# An antibody Fv against a bacterial alkylhydroperoxidase

The starting design is an antibody Fv that lies across several helices and a nearby loop of a bacterial alkylhydroperoxidase, making contact almost entirely through VH.

Target sequence: MRYRSFHERLIKAVTTTPGAAPESLRRAVLERTAAVPQPLTRYVDTVARHAYKVTDADVAGLKDAGYSDDAIFEITVAAAVGAAMHRLHRGMAALRGEEPD

Starting design: VH: EVQLVESGGGLVQPGGSLRLSCVASGLTSDYYIMSWVRQAPGKGLEWVSAISIWYGFPYYSDSVKGRFTISRDSSMNTLYLQMDSLRVEDTAVYFCARERRRFNPDSYYNYRFFDYWGQGTLVTVSS VL: QSVVTQPPSVSAAPGQKVTISCSGGSFDVGYFVASWYQQLPGTAPKLLIYDNNKRPSGIPDRFSGSKSGTSATLDITGLQTGDEADYYCGTVDPSTGHMVFGGGTKLTVL

Computed backbone of the complex, before any changes:
């Protein structure tokens, strides 16, 4: 209960604030669905798993695909928050002695 | 020990409404997706709607979008499917199913599967 | 289920082997990860295979999943009359991001 309200506020801030990237895309990135377009899946995966490996060429590739700087920032934030929430689940599963998802 | 029990099916006329319920017990995590999957008589399985429990986002197949609403009781492990503007082609057994979404270390695409299923509730839309 | 194709039926004698394919046509079902479900007559579906090739507890090893090219496959060896059922593959449709099932395969054990 106490974390549900925080959860909801964080998700809402990332996915419903007006921005250059559509809300539906930011939701798909945050939840890591297959609806994320193929050019973005590699970038989102890198941000979520190995953010230190993001390169200037990765960002240039997204610009070449037509994403604005603001859209790329918003997508990056959604990917990072989604990863953080997944890490929270893994930590809670470990505390319960359960296999994480 | 995990149990999913559907209820709320019945006979309804075209254009009518029904609300299905799925009561879940034995689940110990909030990191999963609850789904409705339907099966028309003599036909295959069709995914209808889902809601991620961890993220709270609802999803709908194109065949039901705008007519069906998936929701969850914030205090209990109960999933709902509000079905409005029902059509004859919505006639089916409706299953509640738990979908696991497991992190895949080798790909962007997560492992996904339905590991628990209810026994279903029959919805008949007929004049 | 237009985007994921399974043969409508397969049959074999007890003790024999069948293979059921699951193809997305324009996409690689195994890359988007497949699962397989058994539906015995008059019952709910049951998970047989997850993560392309893993079995949940209680599923005998004569059921196996694998990838062949861009398709997923389910192999059933040592067929028994109790295996007579409908079999469905499930995967993610990359155009929608939602779970999708194949059309189902009716297995008859003759």
């Amino acid at each position: 209960m106490r974390y549900r309200s925080f959860h909801e506020r964080l998700i809402k801030a990332v996915t419903t604030t007006p921005g250059a990237a559509p809300e539906s895309l930011r939701r798909a990135v945050l939840e890591r669905t297959a609806a994320v377009p193929q050019p973005l899946t590699r970038y989102v995966d890198t941000v979520a798993r190995h953010a230190y490996k993001v390169t200037d060429a990765d960002v240039a590739g997204l610009k070449d695909a037509g994403y604005s700087d603001d859209a790329i920032f918003e997508i990056t934030v959604a990917a990072a928050v989604g990863a953080a929430m997944h890490r929270l689940h893994r930590g809670m599963a470990a505390l319960r002695g359960e296999e994480p998802d | 020990e995990v149990q999913l029990v559907e209820s709320g099916g019945g006979l309804v006329q075209p254009g009518g409404s029904l609300r299905l319920s799925c009561v879940a017990s034995g689940l110990t995590s909030d990191y999963y997706i609850m789904s409705w999957v339907r099966q028309a008589p003599g036909k295959g399985l069709e995914w209808v709607s889902a809601i991620s429990i961890w993220y709270g986002f609802p999803y709908y197949s194109d065949s039901v979008k705008g007519r069906f609403t998936i929701s969850r009781d914030s205090s209990m492990n109960t999933l709902y499917l509000q079905m409005d503007s029902l059509r004859v082609e919505d006639t089916a057994v409706y299953f509640c199913a738990r979908e696991r979404r497991r992190f895949n270390p080798d790909s962007y695409y997560n492992y996904r599967f339905f590991d628990y299923w209810g026994q279903g509730t029959l919805v008949t839309v007929s004049s | 289920q237009s985007v994921v194709t399974q043969p409508p039926s397969v049959s074999a004698a007890p003790g024999q082997k069948v293979t059921i394919s699951c193809s997305g046509g324009s996409f690689d079902v195994g890359y988007f990860v497949a699962s397989w479900y058994q539906q015995l007559p008059g019952t709910a579906p049951k998970l047989l295979i997850y993560d392309n090739n893993k079995r949940p507890s209680g599923i005998p090893d004569r059921f196996s999943g694998s990838k062949s090219g861009t398709s997923a496959t389910l192999d059933i060896t040592g067929l028994q009359t109790g295996d007579e059922a409908d079999y469905y593959c499930g995967t993610v449709d990359p155009s929608t991001g939602h779970m999708v099932f194949g059309g189902g395969t009716k297995l008859t054990v003759l």

Every structure and binding effect described here is a computational prediction, not a measurement. Numbering is sequential along each chain rather than by an antibody scheme. Binder residues are marked VH or VL, and the others are the target's.

In CDR-H2, VH W54, Y55 and F57 cover a largely nonpolar patch around target I11, L30 and M85, while VH S52 and Y59 hydrogen-bond to target E31. VH Y31, in CDR-H1, rests against target H86, H89 and D101. The long CDR-H3 reaches target R49, D101 and the loop beginning at R32. This design is the first reference, and a mutant replaces the reference only when its predicted binding is stronger.

## VH F57Y/D106L

With VH F57Y/D106L, predicted binding is much weaker. In the reference, VH F57 lies against target I11, R27, L30 and E31, whereas VH D106 only grazes R49. The mutant cannot be placed reliably, so there are no new contacts to inspect. An added hydroxyl may suit that partly nonpolar site poorly, but the mutations cannot be separated.

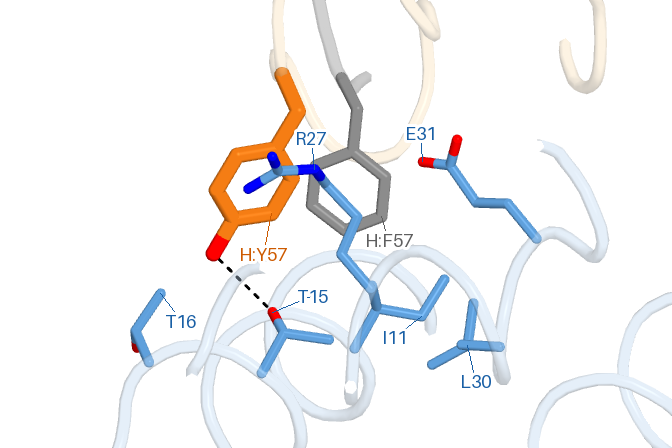
VH F57Y near target I11, R27, L30 and E31, with the old side chain gray, the new one orange and target residues blue. In every panel, a dashed line is a polar contact in that particular model; the text counts only contacts that most of the models share.

## VH R100Y/Y108Q/N110D and VL V92F

Combining VH R100Y/Y108Q/N110D with VL V92F weakens predicted binding. VH Y108 spreads over target R32, T33, V36, T41, V44 and D45, but glutamine keeps only the D45 contact and the backbone hydrogen bond to R32. VH R100Y also removes a salt bridge to target D101. VH D110 stays peripheral, and the new contact of VL F92 with target T33 apparently does not compensate.

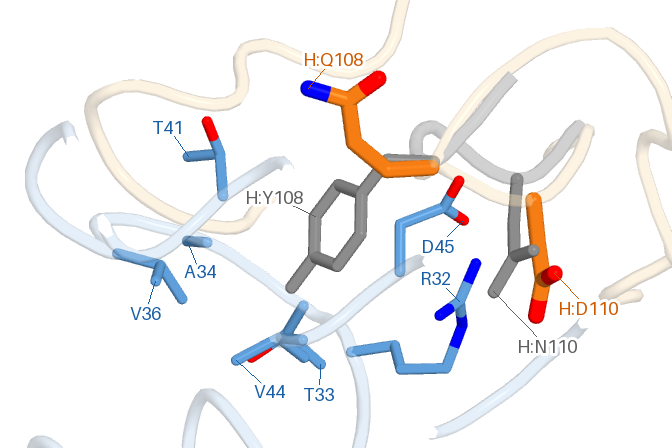
VH Y108Q/N110D beside target R32, T33, V36, T41, V44 and D45.

## VH T28K/S52Y/R100H/R101K

VH T28K/S52Y/R100H/R101K is predicted to bind more weakly. The VH arginines give up their salt bridges, R100 to target D101 and R101 to target E31, and VH S52Y trades a hydrogen bond to E31 for simple packing. VH K28 does reach target E98, but depriving those other carboxylates of partners plausibly costs more.

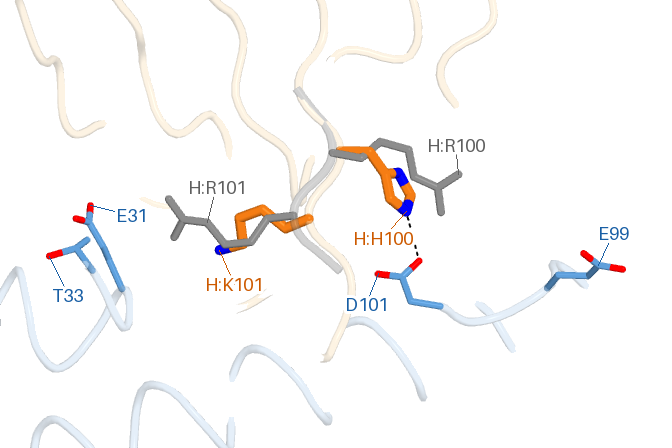
VH R100H/R101K with target E31, T33, E99 and D101.

## VH Y31N/W54F

Predicted binding also weakens with VH Y31N/W54F. The short VH N31 keeps target H89 but lets go of H86 and D101. VH F54 still meets target H7, M85 and H89, though it loses L88 and, lacking the indole NH, the hydrogen bond to the M85 backbone. Both mutations reduce coverage of the same helix, and either could be responsible.

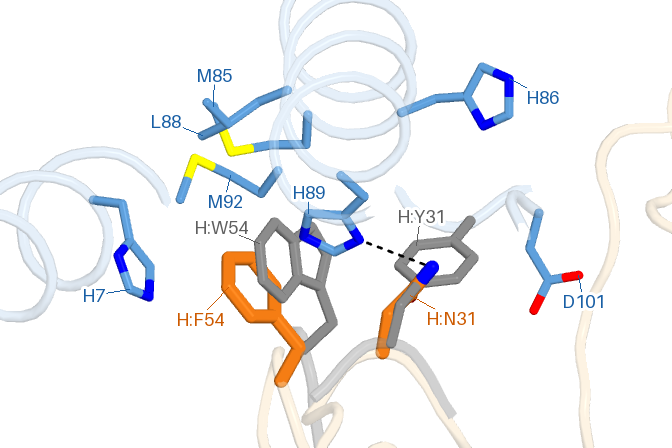
VH Y31N/W54F with target H7, M85, H86, L88 and H89.

## VH S52I/F57Y/D106N and VL F32V

For VH S52I/F57Y/D106N with VL F32V, computed binding is far weaker. No dependable complex emerges. Isoleucine cannot reproduce the hydrogen bond from VH S52 to target E31, while VH D106 and VL F32 have little contact to lose. VH F57Y recurs here, which raises suspicion without isolating it.

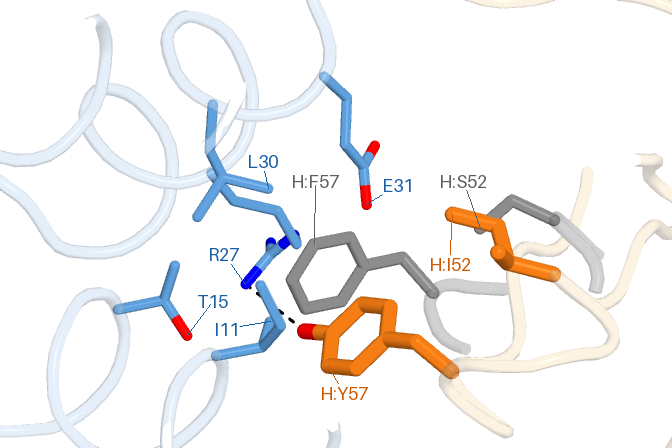
VH S52I/F57Y near target I11, R27, L30 and E31.

## VH Y108D/N110Q

VH Y108D/N110Q gives weaker predicted binding. VH D108 gains a salt bridge to target R42, but sits close to the like-charged D45 and abandons the ring's packing against R32, T33, V36 and V44. VH Q110 now leans on target R32. Lost surface and repulsion probably outweigh these gains.

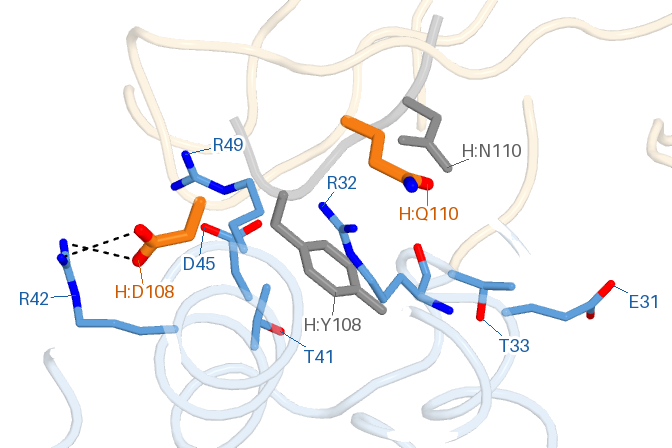
VH Y108D/N110Q among target R32, T41, R42 and D45.

## VH Y55F/F103D

VH Y55F/F103D leaves predicted binding essentially unchanged and is not kept. VH F55 retains target L30, E31 and M85 and adds I11, so the hydroxyl looks dispensable. In CDR-H3, VH F103D exchanges packing on target R49 and H86, and a backbone hydrogen bond with D101, for a salt bridge to R49. The gains and losses may simply cancel.

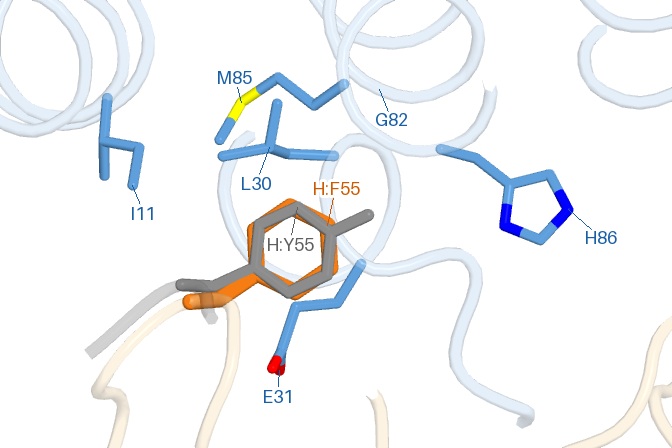
VH Y55F with target I11, L30, E31 and M85.

## VH Y55K and VL V92L

Pairing VH Y55K with VL V92L makes predicted binding much weaker. The mutant's placement is too uncertain to read. In the reference, VL V92 only brushes target A34, so the likelier cause is a charged lysine replacing the ring beside nonpolar L30 and M85, even with E31 nearby.

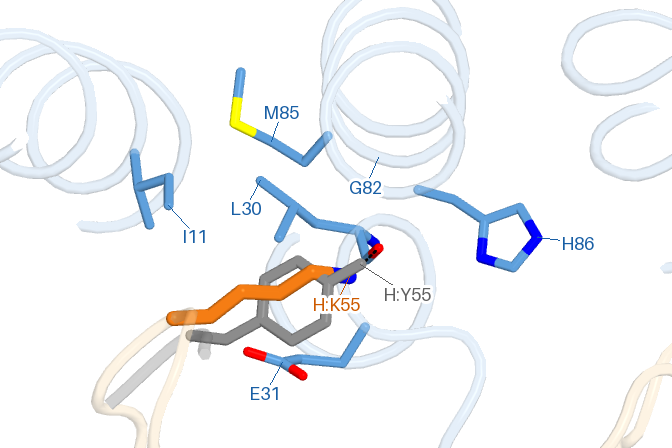
VH Y55K near target I11, L30, E31 and M85.

## VH T28W/F57W

VH T28W/F57W is expected to bind far more weakly. Again there is no trustworthy model of the complex. VH T28 lies at the rim, near target R96 and E98, while VH F57 is closely engaged. A bulky indole may not fit the latter site, although either tryptophan could contribute.

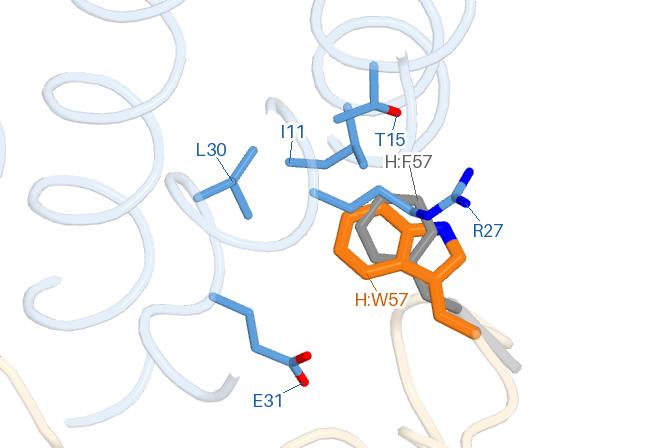
VH F57W near target I11, T15, R27, L30 and E31.

## VH T28A/Y109V

Weaker predicted binding follows from VH T28A/Y109V. VH A28 settles against target E98, but VH V109 makes no lasting contact where the tyrosine touches A34 and hydrogen-bonds to Q38. Neighbouring VH Y108 also loses its packing on target T33, suggesting a looser hold on this loop.

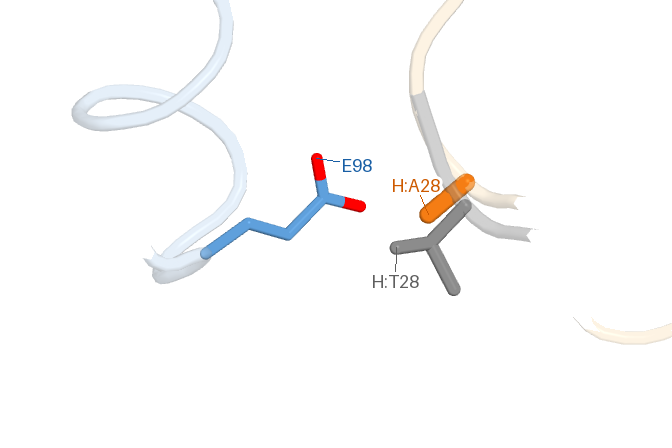
VH T28A beside target E98.

## VH W54F/N110Y

With VH W54F/N110Y, predicted binding is stronger, and this mutant becomes the reference. Where the asparagine hardly reaches target R32, VH Y110 packs against R32 and H86, hydrogen-bonds to H86 and pairs its backbone with that of R32. VH F54 loses the bond to the target M85 backbone and sits on H7, I11 and M85. A tyrosine long enough to bridge loop and helix is the likelier source of the gain, though it is not tested alone.

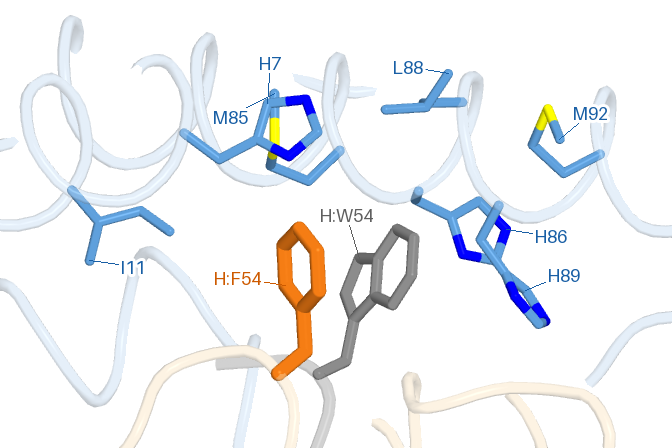
VH W54F with target H7, I11, M85, L88 and H89.

## VH Y31N/Y110I

Against the new reference, VH Y31N/Y110I shows much weaker predicted binding. VH I110 still touches target R32 but loses H86 and the hydrogen bonds. VH N31 keeps target H89 and bonds to D101, yet leaves M85 and H86. Stripping both rings from H86 could explain the size of the drop.

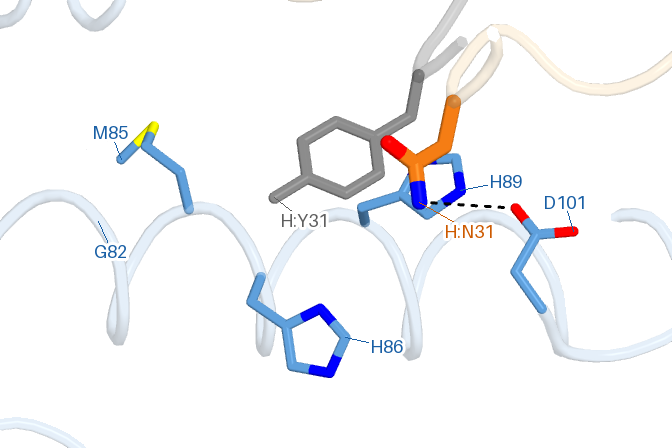
VH Y31N with target M85, H86, H89 and D101.

## VH I33Y/Y109R and VL P94A/M99P

Predicted binding is about the same for VH I33Y/Y109R with VL P94A/M99P, so the reference stands. VH Y33 gains a hydrogen bond to target E31, and VH R109 extends beyond T33 and A34 to V36 and T41. The mutated VL positions contribute little contact before or after. Elsewhere, VL D28 and Y31 lose target Q38, perhaps offsetting the additions.

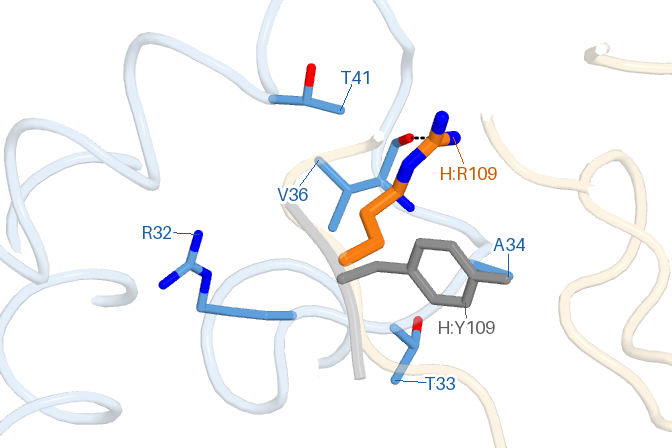
VH Y109R along target T33, A34, V36 and T41.

## VH Y59K/F103E/Y109V and VL V29S

Combining VH Y59K/F103E/Y109V with VL V29S strengthens predicted binding, and all four mutations carry forward. VH F103 only rests on target R32, whereas glutamate forms salt bridges to both R32 and R49, a charge match that plausibly drives the gain. VH Y59K shifts its hydrogen bond from target E31 to the T33 backbone. VH V109 keeps target T33 but loses A34, and VL S29 stays off the target, so these two may be passengers.

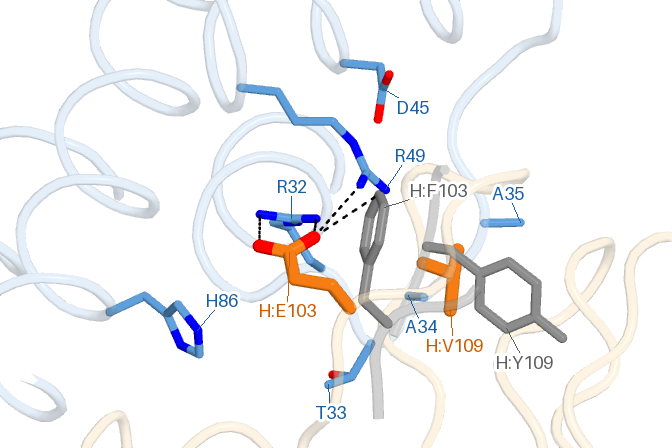
VH F103E/Y109V with target R32, T33, A34, R49 and H86.

## VL G30D/V92S

VL G30D/V92S makes no appreciable difference to predicted binding and is not retained. Neither position engages the target consistently, before or after. Some VH contacts shift, with no evident net effect.

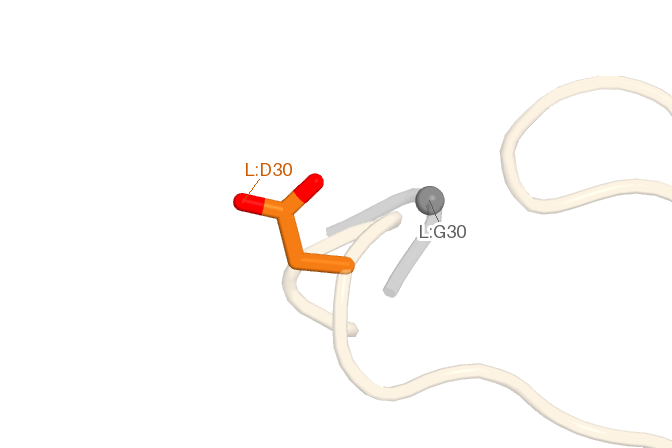
VL G30D, with the old binder laid onto the new pose and no target residue close enough to draw.

## VH Y31V/F57I

Computed binding becomes far weaker with VH Y31V/F57I. VH V31 holds target H89 but not M85 or H86, and VH I57 touches I11 and E31 where the ring covers T15, R27, L30 and E31. New salt bridges, from VH D30 to target R96 and VH R72 to target E8, do not rescue it. Hydrophobicity alone seems insufficient, and one or both sites probably need the breadth of a ring.

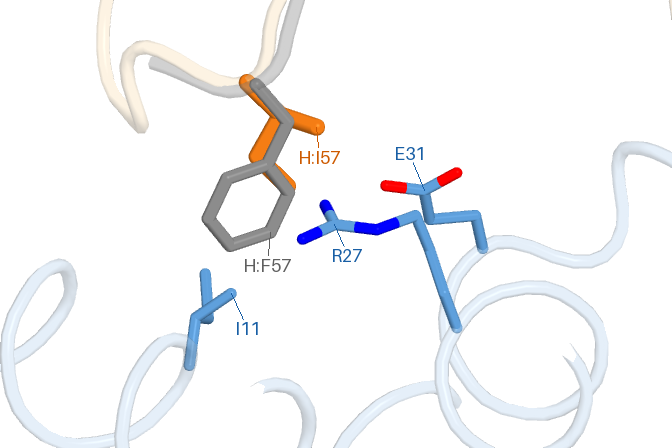
VH F57I near target I11, R27 and E31, with the old binder laid onto the new pose.

## VH P58T/R101L

VH P58T/R101L is predicted to bind more strongly and becomes the reference. VH position 58 has no persistent target contact with either residue. VH R101 by now only skirts target E31 and D101, and the leucine is similarly marginal near T33 and D101. Elsewhere, VH T28 meets target R96, VH S29 bonds to H89 and VH F57 regains I11, while VH F54 loses H89. The loops may settle differently, but direct contacts do not explain the gain.

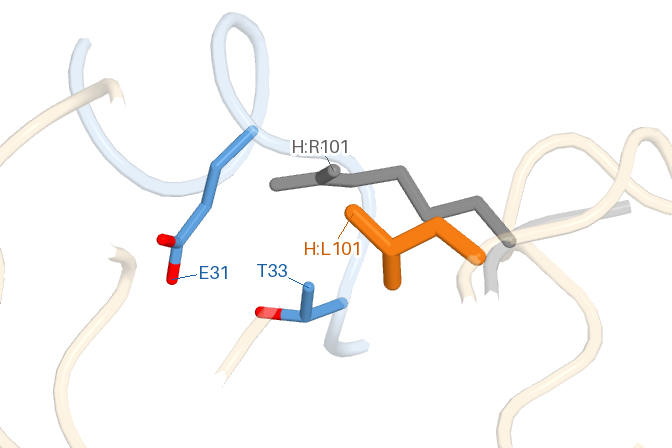
VH R101L near target E31 and T33.

## The resulting design

The best design overall carries VH W54F/P58T/Y59K/R101L/F103E/Y109V/N110Y and VL V29S. Its predicted binding is much stronger than that of the starting design, and its interface is modelled with confidence.

Final design: VH: EVQLVESGGGLVQPGGSLRLSCVASGLTSDYYIMSWVRQAPGKGLEWVSAISIFYGFTKYSDSVKGRFTISRDSSMNTLYLQMDSLRVEDTAVYFCARERLRENPDSYVYYRFFDYWGQGTLVTVSS VL: QSVVTQPPSVSAAPGQKVTISCSGGSFDSGYFVASWYQQLPGTAPKLLIYDNNKRPSGIPDRFSGSKSGTSATLDITGLQTGDEADYYCGTVDPSTGHMVFGGGTKLTVL

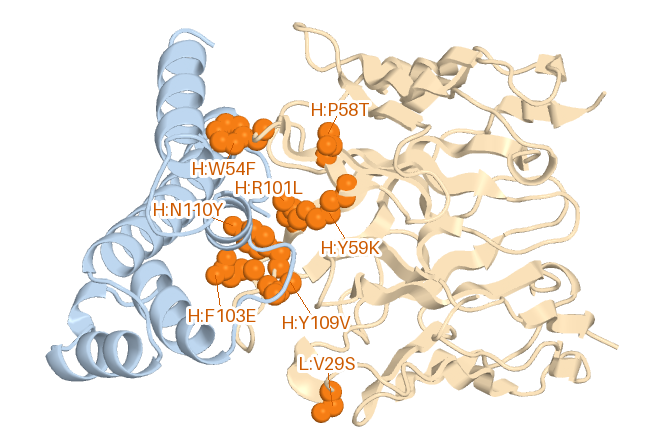
The whole final complex, with the target pale blue, the binder pale orange and side chains that differ from the start as orange spheres.

## What this target wants from a binder

The predictions favor aromatic rings over the target's helices: VH F54, Y55 and F57 across the patch around target I11, L30 and M85, VH Y31 against M85, H86 and H89, and VH Y108 against R32, V44 and D45. Phenylalanine appears acceptable at VH 55, whereas every mutant replacing VH F57, whether with tyrosine, tryptophan or isoleucine, has much weaker predicted binding.

Around that core they favor matched polar groups: tyrosine at VH 110 linking target R32 and H86, glutamate at VH 103 between R32 and R49, lysine at VH 59 by E31 and T33, and arginine at VH 100 facing D101. VH 109 is more permissive, and VH 101 need not stay charged once its salt bridge has gone.

They argue against shrinking VH Y31, Y108 or Y110, putting a positive charge at VH 55, or placing an acid beside target D45, and they show no clear benefit from the VL positions sampled. Because every mutant combines mutations, these preferences remain inferences, firmest where several mutants agree.